The target, a NUDIX domain-containing protein from Acanthopleuribacteraceae: MMKSAKPLEFREPRVADRVEPLCRGVGPFRPNAAALIVRRIDGRIETLMGERLGMPGVLHWPQGGIEEGETPEEALQREVAEEIGVAGVDLLYRFPFGLRYRFPESMGEKFYPRVGQEQTYFIVTLRDGDPPCLERVAEPEFRYVAWLPLSDAAEAAVWFKRPLYETVIDHALSVLPDLLSR

The starting 64-residue minibinder: MKIIKVLKKNSKILKFSRFKEGDYYIYTVIFMNDDNIIDIQPIQVPDDDDDVEIEVIDIDDDDQ

Predicted complex (target, then binder):
Amino acid sequence: MMKSAKPLEFREPRVADRVEPLCRGVGPFRPNAAALIVRRIDGRIETLMGERLGMPGVLHWPQGGIEEGETPEEALQREVAEEIGVAGVDLLYRFPFGLRYRFPESMGEKFYPRVGQEQTYFIVTLRDGDPPCLERVAEPEFRYVAWLPLSDAAEAAVWFKRPLYETVIDHALSVLPDLLSR
Amino acid sequence: MKIIKVLKKNSKILKFSRFKEGDYYIYTVIFMNDDNIIDIQPIQVPDDDDDVEIEVIDIDDDDQ
């Protein structure tokens, strides 16, 4: 017998329903820049993702912390160079909003007291003649990188990033026709 | 019935979703806050026979 789906309910809190907030859920968050690397090929939009060492079976976009004194753009260029071995990328678009997610508990000790990351996303393209070169990477983060359809990227992600990646893709698809039609 | 409480501070609900991953459901509430930040809160819940209700609790200062 199949269970019927039950609608989810939202309600404003009342004093009687108030609970103490969970400290881990509130902050602080690590500032971060992330690269949505795209290309148009044969009328399709593809994105470059990598399998991180220690996280087999899932793919990620390049990303990393913004250091003191860096702009998000500077951090983005540095992190892409460090992770996929390119000299730089062309920045097409900076998302007009930040994106925040929380680390799973297994990762929490590395960035303590930060509970997650607050990311600035950029849409970028690789430069002609400068393909990814993991052999150039001094401290490897990816086992391999691959191009895949942009529409498949969220399904390739680890479970806790899937809604984050869906949100990124939805916004990117709203702006990419204009960005790539030039 | 399981009641899962998700805290909301100075923000509005932007989107809600559910998907199945293996033996779990992933319930996600997505908020937009006043600082133009999208806050994405997935919650992993075992796929058992209990119904699930998500309760969003507003912890803004104006509730005091």

Every structure here was modelled, and every verdict on binding came from computation rather than experiment.

In the starting model, the binder's fourth strand ran alongside the target's Gly98–Arg100 strand, with binder Asn36, Ile38 and Ile40 making backbone hydrogen bonds. Binder Asp39 paired with target Arg100 and Arg102. The binder's second and third strands faced a helical stretch of the target that included Trp159 and Pro163. The starting design served as the first lead.

## Mutant 1

Predicted binding strength for K15R + V56M was far lower than for the current lead. Binder Arg15 kept the lysine's salt bridge to target Asp170 and also reached Glu166 and Thr167. However, Met56 only grazed target Leu8, where valine had rested against Phe10, and binder Phe16 lost Phe10 too. The added polar contacts may not have offset this lost nonpolar packing.

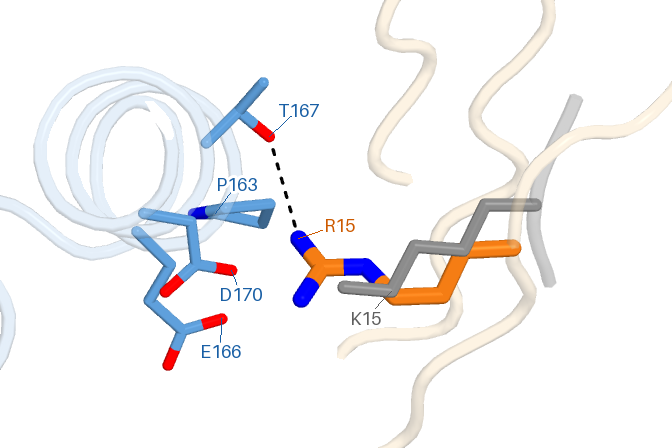
K15R near target Glu166, Thr167 and Asp170, with the old side chain gray, the new one orange and target residues blue. Dashes in these pictures mark polar contacts in a single prediction; a bond that most other predictions lack is treated as absent in the text.

## Mutant 2

Scoring placed K5M + E21W + I54F below the current lead. Binder Trp21 added target Val158 to the glutamate's contact with Trp159. On the first strand, Met5 lost the lysine's contact with target Val19, while position 54 stayed unengaged. The binder moved and its Phe16 left target Phe10, so the extra hydrophobic bulk brought no net benefit.

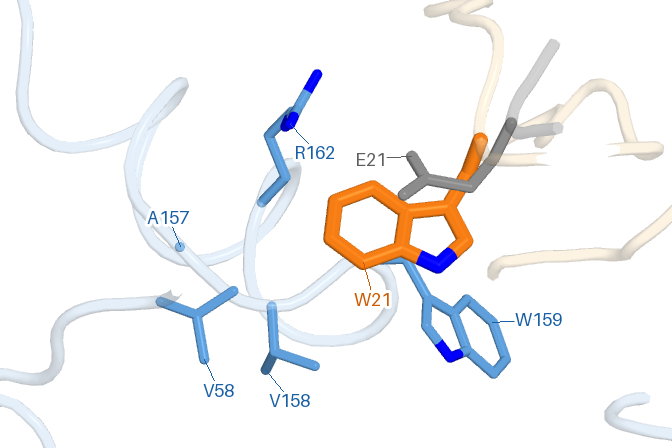
E21W near target Val158, Trp159 and Arg162.

## Mutant 3

Predicted affinity following F19E + I38L + D58I fell steeply. Binder Phe19 had covered target Arg162 and Pro163, whereas Glu19 sat near the like-charged Glu166. Leu38 kept the strand pairing but lost isoleucine's contact with target Thr167, and position 58 made no lasting contact either way. Repulsion and poorer packing could both have contributed.

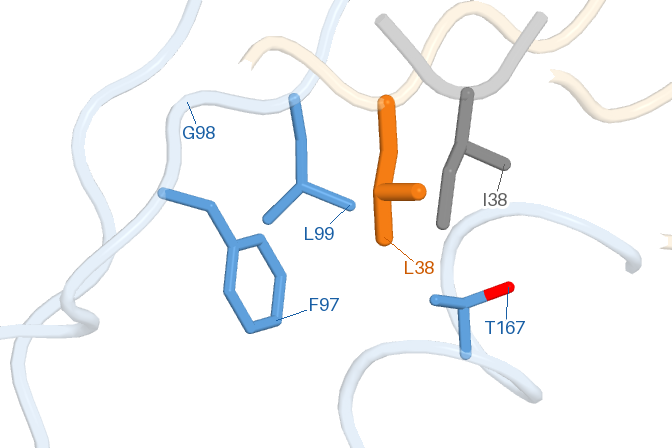
I38L beside target Phe97, Gly98, Leu99 and Thr167.

## Mutant 4

With V52R + V56I + D58N, the binder's modelled hold loosened sharply. None of the new fifth-strand residues engaged the target consistently, although Val56 had touched target Phe10. The binder resettled, and its Pro42 came away from target Phe160. These losses only partly accounted for so large a drop.

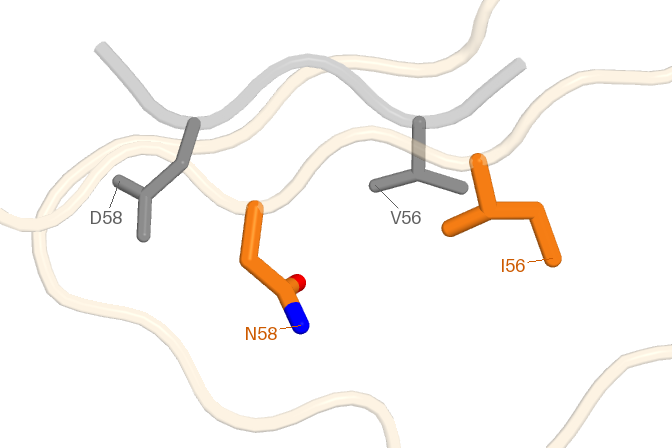
V56I and D58N, with the old binder laid onto the new pose and no target residue close enough to draw.

## Mutant 5

Carrying T28V + Q41Y + P42A, the modelled complex appeared more stable than the current lead. Binder Tyr41 lay against target Arg102 as glutamine had, but also hydrogen-bonded to it and reached Cys23. Val28 and Ala42 kept their predecessors' contacts with target Pro163 and Phe160, and binder Ile59 met target Val26.

Tyrosine offers arginine both a flat ring and a hydroxyl, and valine plausibly suits a proline surface better than polar threonine does. No change was tested alone, and all three were carried forward in the new lead.

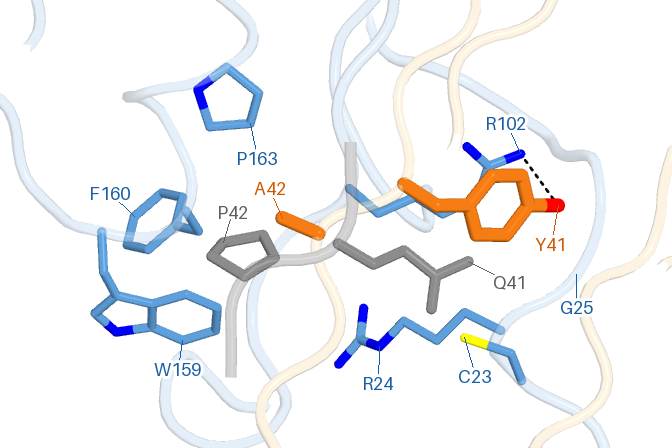
Q41Y and P42A with target Cys23, Arg102, Trp159 and Phe160.

## Mutant 6

The binder carrying F19E + Y41W underperformed the current lead in predicted binding. Glu19 again gave up the phenylalanine's contacts with target Arg162 and Pro163. Trp41 touched target Arg24 and Arg102 but, lacking a hydroxyl, did not reproduce tyrosine's hydrogen bond. New salt bridges from binder Lys15 to target Glu166 and from binder Glu21 to target Arg162 apparently failed to compensate.

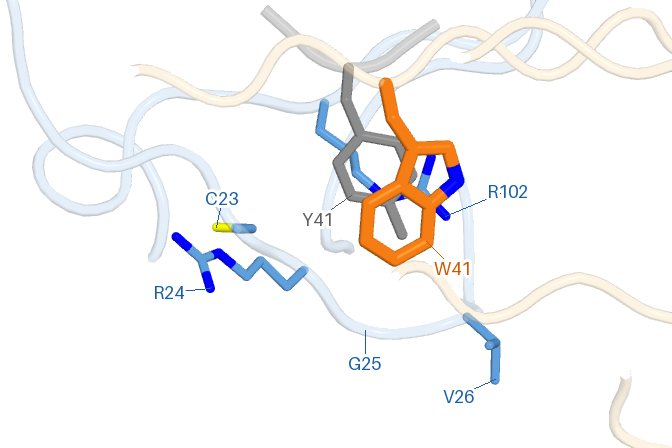
Y41W near target Cys23, Arg24 and Arg102.

## Mutant 7

Computed binding strength for K2A + F16L was lower than for the current lead. Binder Phe16, which by now only brushed target Met2, became a leucine nestled against Leu8 and Phe10. Position 2 remained unengaged. Binder Ile59 lost target Val26 as the complex rearranged, but the contacts gave no clear reason for the decline.

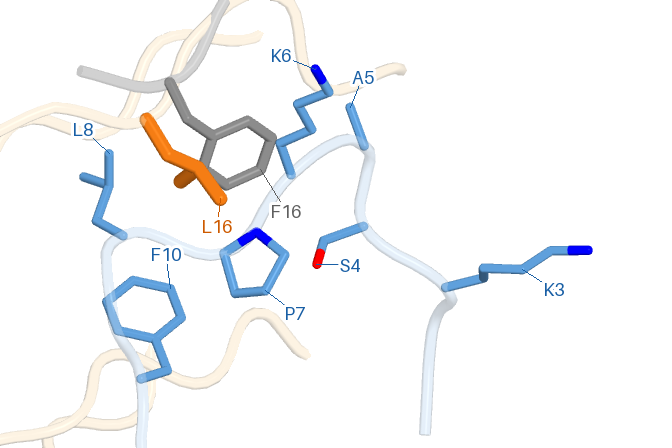
F16L near target Leu8 and Phe10.

## Mutant 8

Scoring put I37Q + I38L far below the current lead. Binder Gln37 retained isoleucine's neighbours and added a hydrogen bond to target Glu118. Leu38 kept its backbone bonds and target Phe97, but lost Leu99 and Thr167. Leucine branches farther from the backbone than isoleucine and favors strands less, which may explain why it fitted this site less fully both times it was tried.

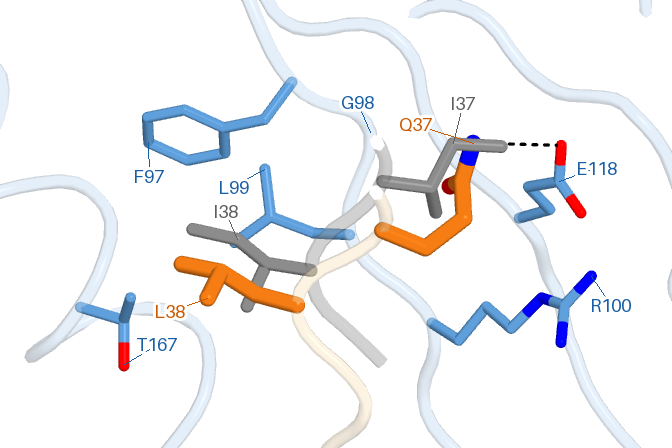
I37Q and I38L with target Phe97, Leu99, Arg100, Glu118 and Thr167.

## Mutant 9

Predicted affinity following K2L + L14N + I54L turned out lower. None of these binder positions had been in stable contact, and afterwards only Leu54 grazed target Arg11. Binder Phe16 gained target Leu8 while binder Ile59 lost target Val26. That exchange did little to explain the result.

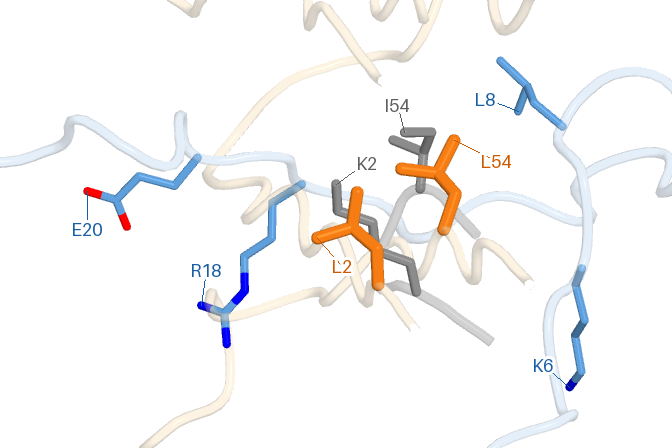
K2L and I54L with target Lys6, Leu8, Arg18 and Glu20.

## Mutant 10

With V28L + I38Q, the predicted hold weakened greatly, and the binder could not be placed reliably. In the current lead, Val28 touched target Pro163, and Ile38 sat among target Phe97, Leu99 and Thr167. A polar amide would probably suit that largely nonpolar site poorly, though the larger Leu28 may also have interfered.

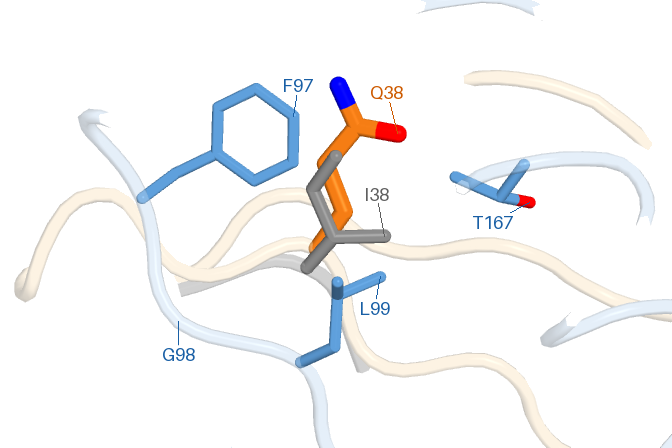
I38Q laid onto the earlier design's pose, with target Phe97, Gly98, Leu99 and Thr167.

## Mutant 11

Carrying F16Y + I37Y, the modelled complex appeared less stable than the current lead. Binder Tyr37 touched the same target residues as isoleucine (Gly98, Arg100 and Glu118), and Tyr16 lost even the faint contact with target Met2. Salt bridges formed elsewhere, but binder Phe19 slipped off target Pro163, which may have mattered more.

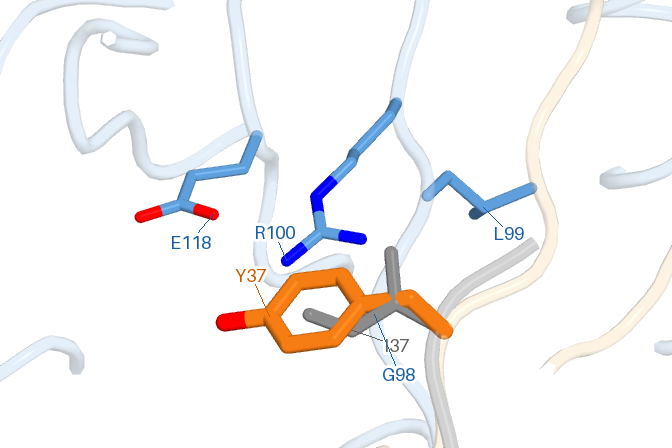
I37Y beside target Gly98, Arg100 and Glu118.

## Mutant 12

The binder carrying I3P + F16M + D51N roughly matched the current lead in predicted binding. Ile3 and Phe16 had only skimmed target Arg18 and Met2, and none of the replacements made a lasting contact, so there was probably little to lose. Binder Leu7 picked up target Val26 while binder Tyr41 left target Cys23.

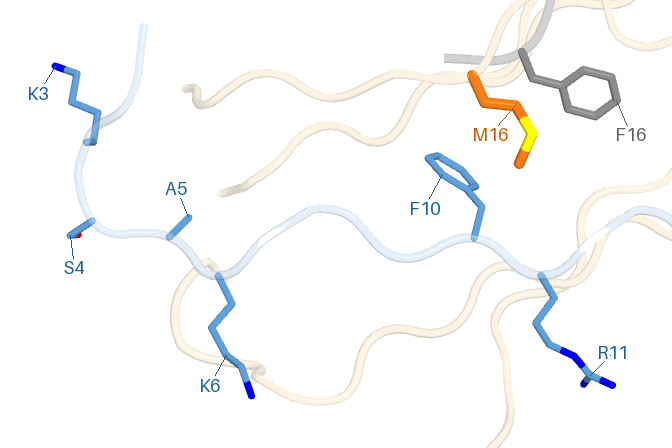
F16M near target Lys6, Phe10 and Arg11.

## Mutant 13

Predicted binding strength for F16I + D60S was higher than for the current lead. Binder Ile16 settled against target Leu8, replacing phenylalanine's faint contact with Met2, while loop position 60 stayed unengaged. Binder Ile40 gained a backbone hydrogen bond with target Arg102, although contacts with target Cys23 and Val26 were lost at binder positions 41 and 59.

Leu16 had also reached target Leu8 in a mutant that ranked lower, so that contact alone was no explanation. Isoleucine's preference for strands might have helped, as might removing an aspartate from the acidic tail. Both changes were carried forward in the new lead.

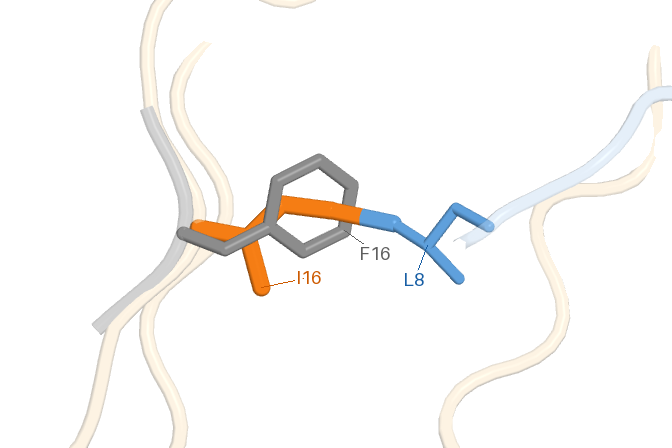
F16I beside target Leu8, with the old binder laid onto the new pose.

## Mutant 14

Scoring placed I38T + D39R far below the current lead, with no trustworthy model of the complex. Threonine kept the branching of binder Ile38 but was smaller and more polar. Arginine reversed the charge of binder Asp39, which had formed salt bridges with target Arg100 and Arg102. Lost packing or repulsion between arginines could each have disrupted the paired strand.

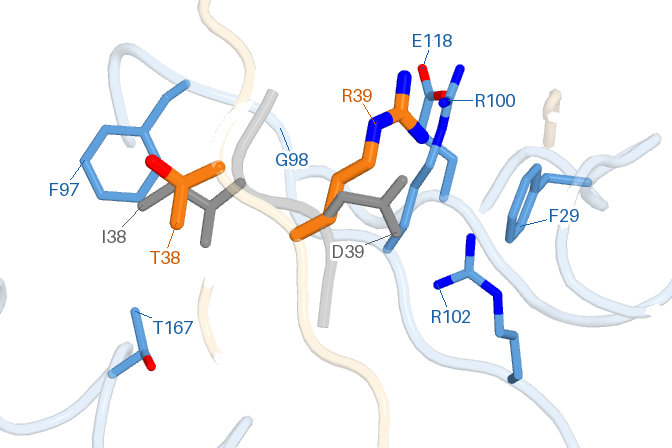
I38T and D39R laid onto the earlier design's pose, with target Phe97, Arg100, Arg102 and Thr167.

## Mutant 15

Computed affinity following K2L + Y41E + Q44E was lower. Binder Glu41 traded tyrosine's hydrogen bond to target Arg102 for a salt bridge. Glu44 stayed against target Trp159 and added a backbone hydrogen bond with Arg18, while Leu2 brushed target Arg14. The rearrangement also brought binder Lys8 near target Arg102, so repulsion and the missing ring may have outweighed the new charge pair.

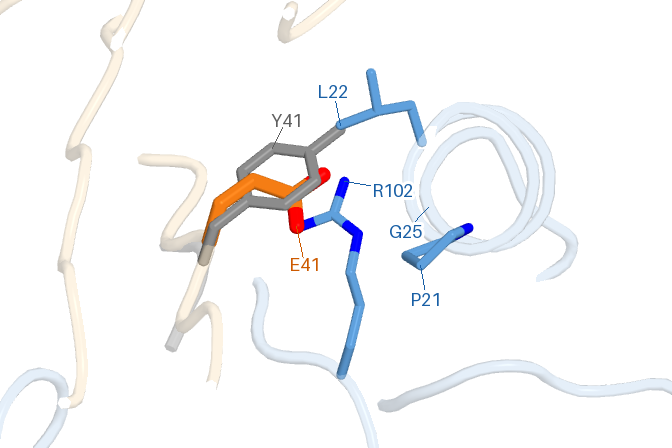
Y41E near target Pro21, Leu22 and Arg102.

## Mutant 16

With E21N + I57M, the modelled hold loosened markedly. Binder Glu21 had lain against target Trp159, which the shorter asparagine scarcely reached. Met57 lost isoleucine's light touch on target Pro13. Less coverage of the tryptophan may have contributed, but the contact changes were small for a loss this large.

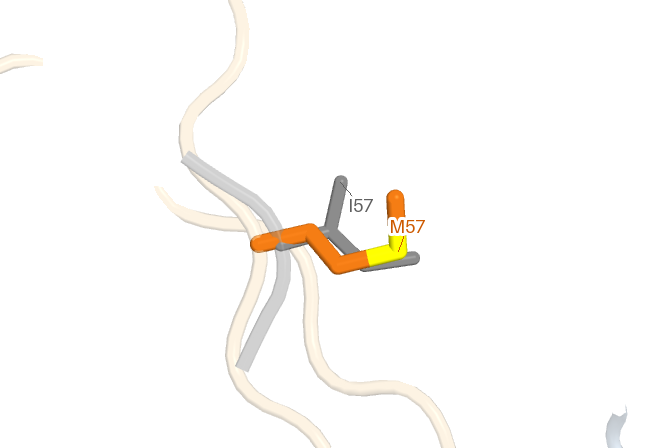
I57M, with the old binder laid onto the new pose and no target residue within drawing range.

## Mutant 17

Carrying I26V + D62E, the modelled complex appeared about as stable as the current lead. Binder Val26 still met target Trp159, suggesting that a slightly smaller branched side chain sufficed there. Position 62 kept its charge and remained unengaged. Neither change was kept.

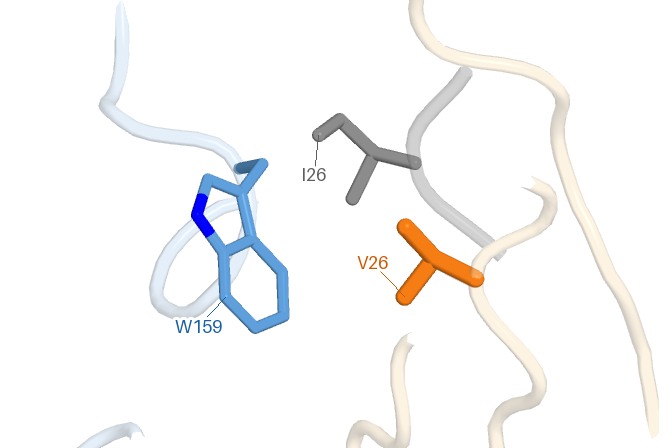
I26V beside target Trp159.

## Mutant 18

The binder carrying L7R + K15E + Y25F was predicted to bind about as well as the current lead. Arg7 kept leucine's contact with target Cys23 but lost Pro21. Lys15 had only skimmed target Glu166, and neither Glu15 nor Phe25 engaged the target. Binder Tyr41 and Ala42 regained target Cys23 and Phe160, perhaps balancing the loss of binder Ile40's backbone bond with target Arg102. The lead stayed unchanged.

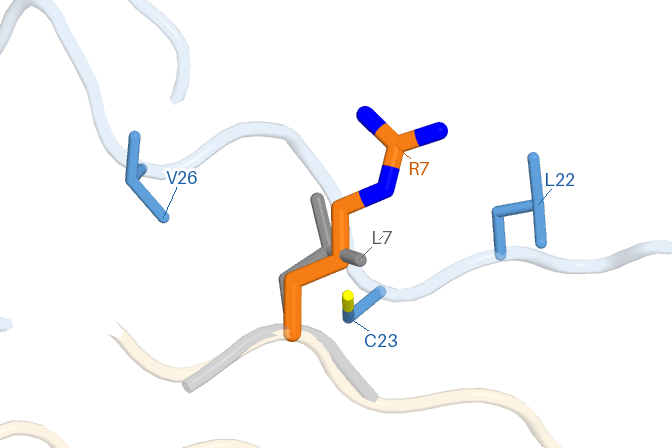
L7R near target Leu22, Cys23 and Val26, with the old binder laid onto the new pose.

## The resulting design

The best design overall was mutant 13, which carried F16I + T28V + Q41Y + P42A + D60S relative to the start: MKIIKVLKKNSKILKISRFKEGDYYIYVVIFMNDDNIIDIYAIQVPDDDDDVEIEVIDISDDDQ

It ranked above the starting design in predicted binding, and its interface was modelled with confidence.

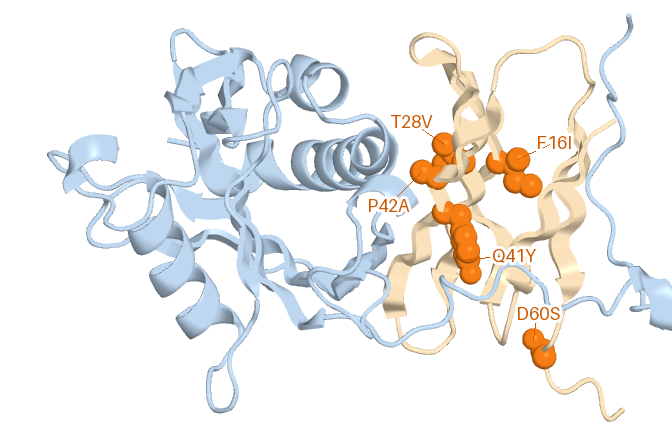
The whole final complex, with the target pale blue, the binder pale orange and side chains that differ from the start as orange spheres.

## What this target wants

Because changes always came in groups, preferences at single positions remained inferences. The predictions favored a binder strand, residues 36–41, paired along target Gly98–Arg102. They favored isoleucine at binder position 38, against target Phe97, Leu99 and Thr167, and every mutant with leucine, glutamine or threonine there fared far worse. Binder Ile37 and Ile40 supplied packing on either side, acidic Asp39 complemented target Arg100 and Arg102, and Tyr41 offered Arg102 a ring and a hydrogen bond.

Over the target's helical face, the predictions favored binder Phe19 against Arg162 and Pro163, and Val28 against Pro163. Target Trp159 was covered by binder Glu21, Gln44 and either isoleucine or valine at 26. At the margins, binder Ile16 met target Leu8, and binder Glu53 and Glu55 met target Arg11.

The predictions argued against glutamate at binder position 19, arginine at 39, and replacing Glu21, Ile38 or Tyr41 with the alternatives tried. Both mutants that replaced binder Val56 also fared far worse. Extra salt bridges repeatedly failed to rescue mutants that had lost nonpolar contacts, so the models favored keeping the strand pairing and its surrounding packing intact.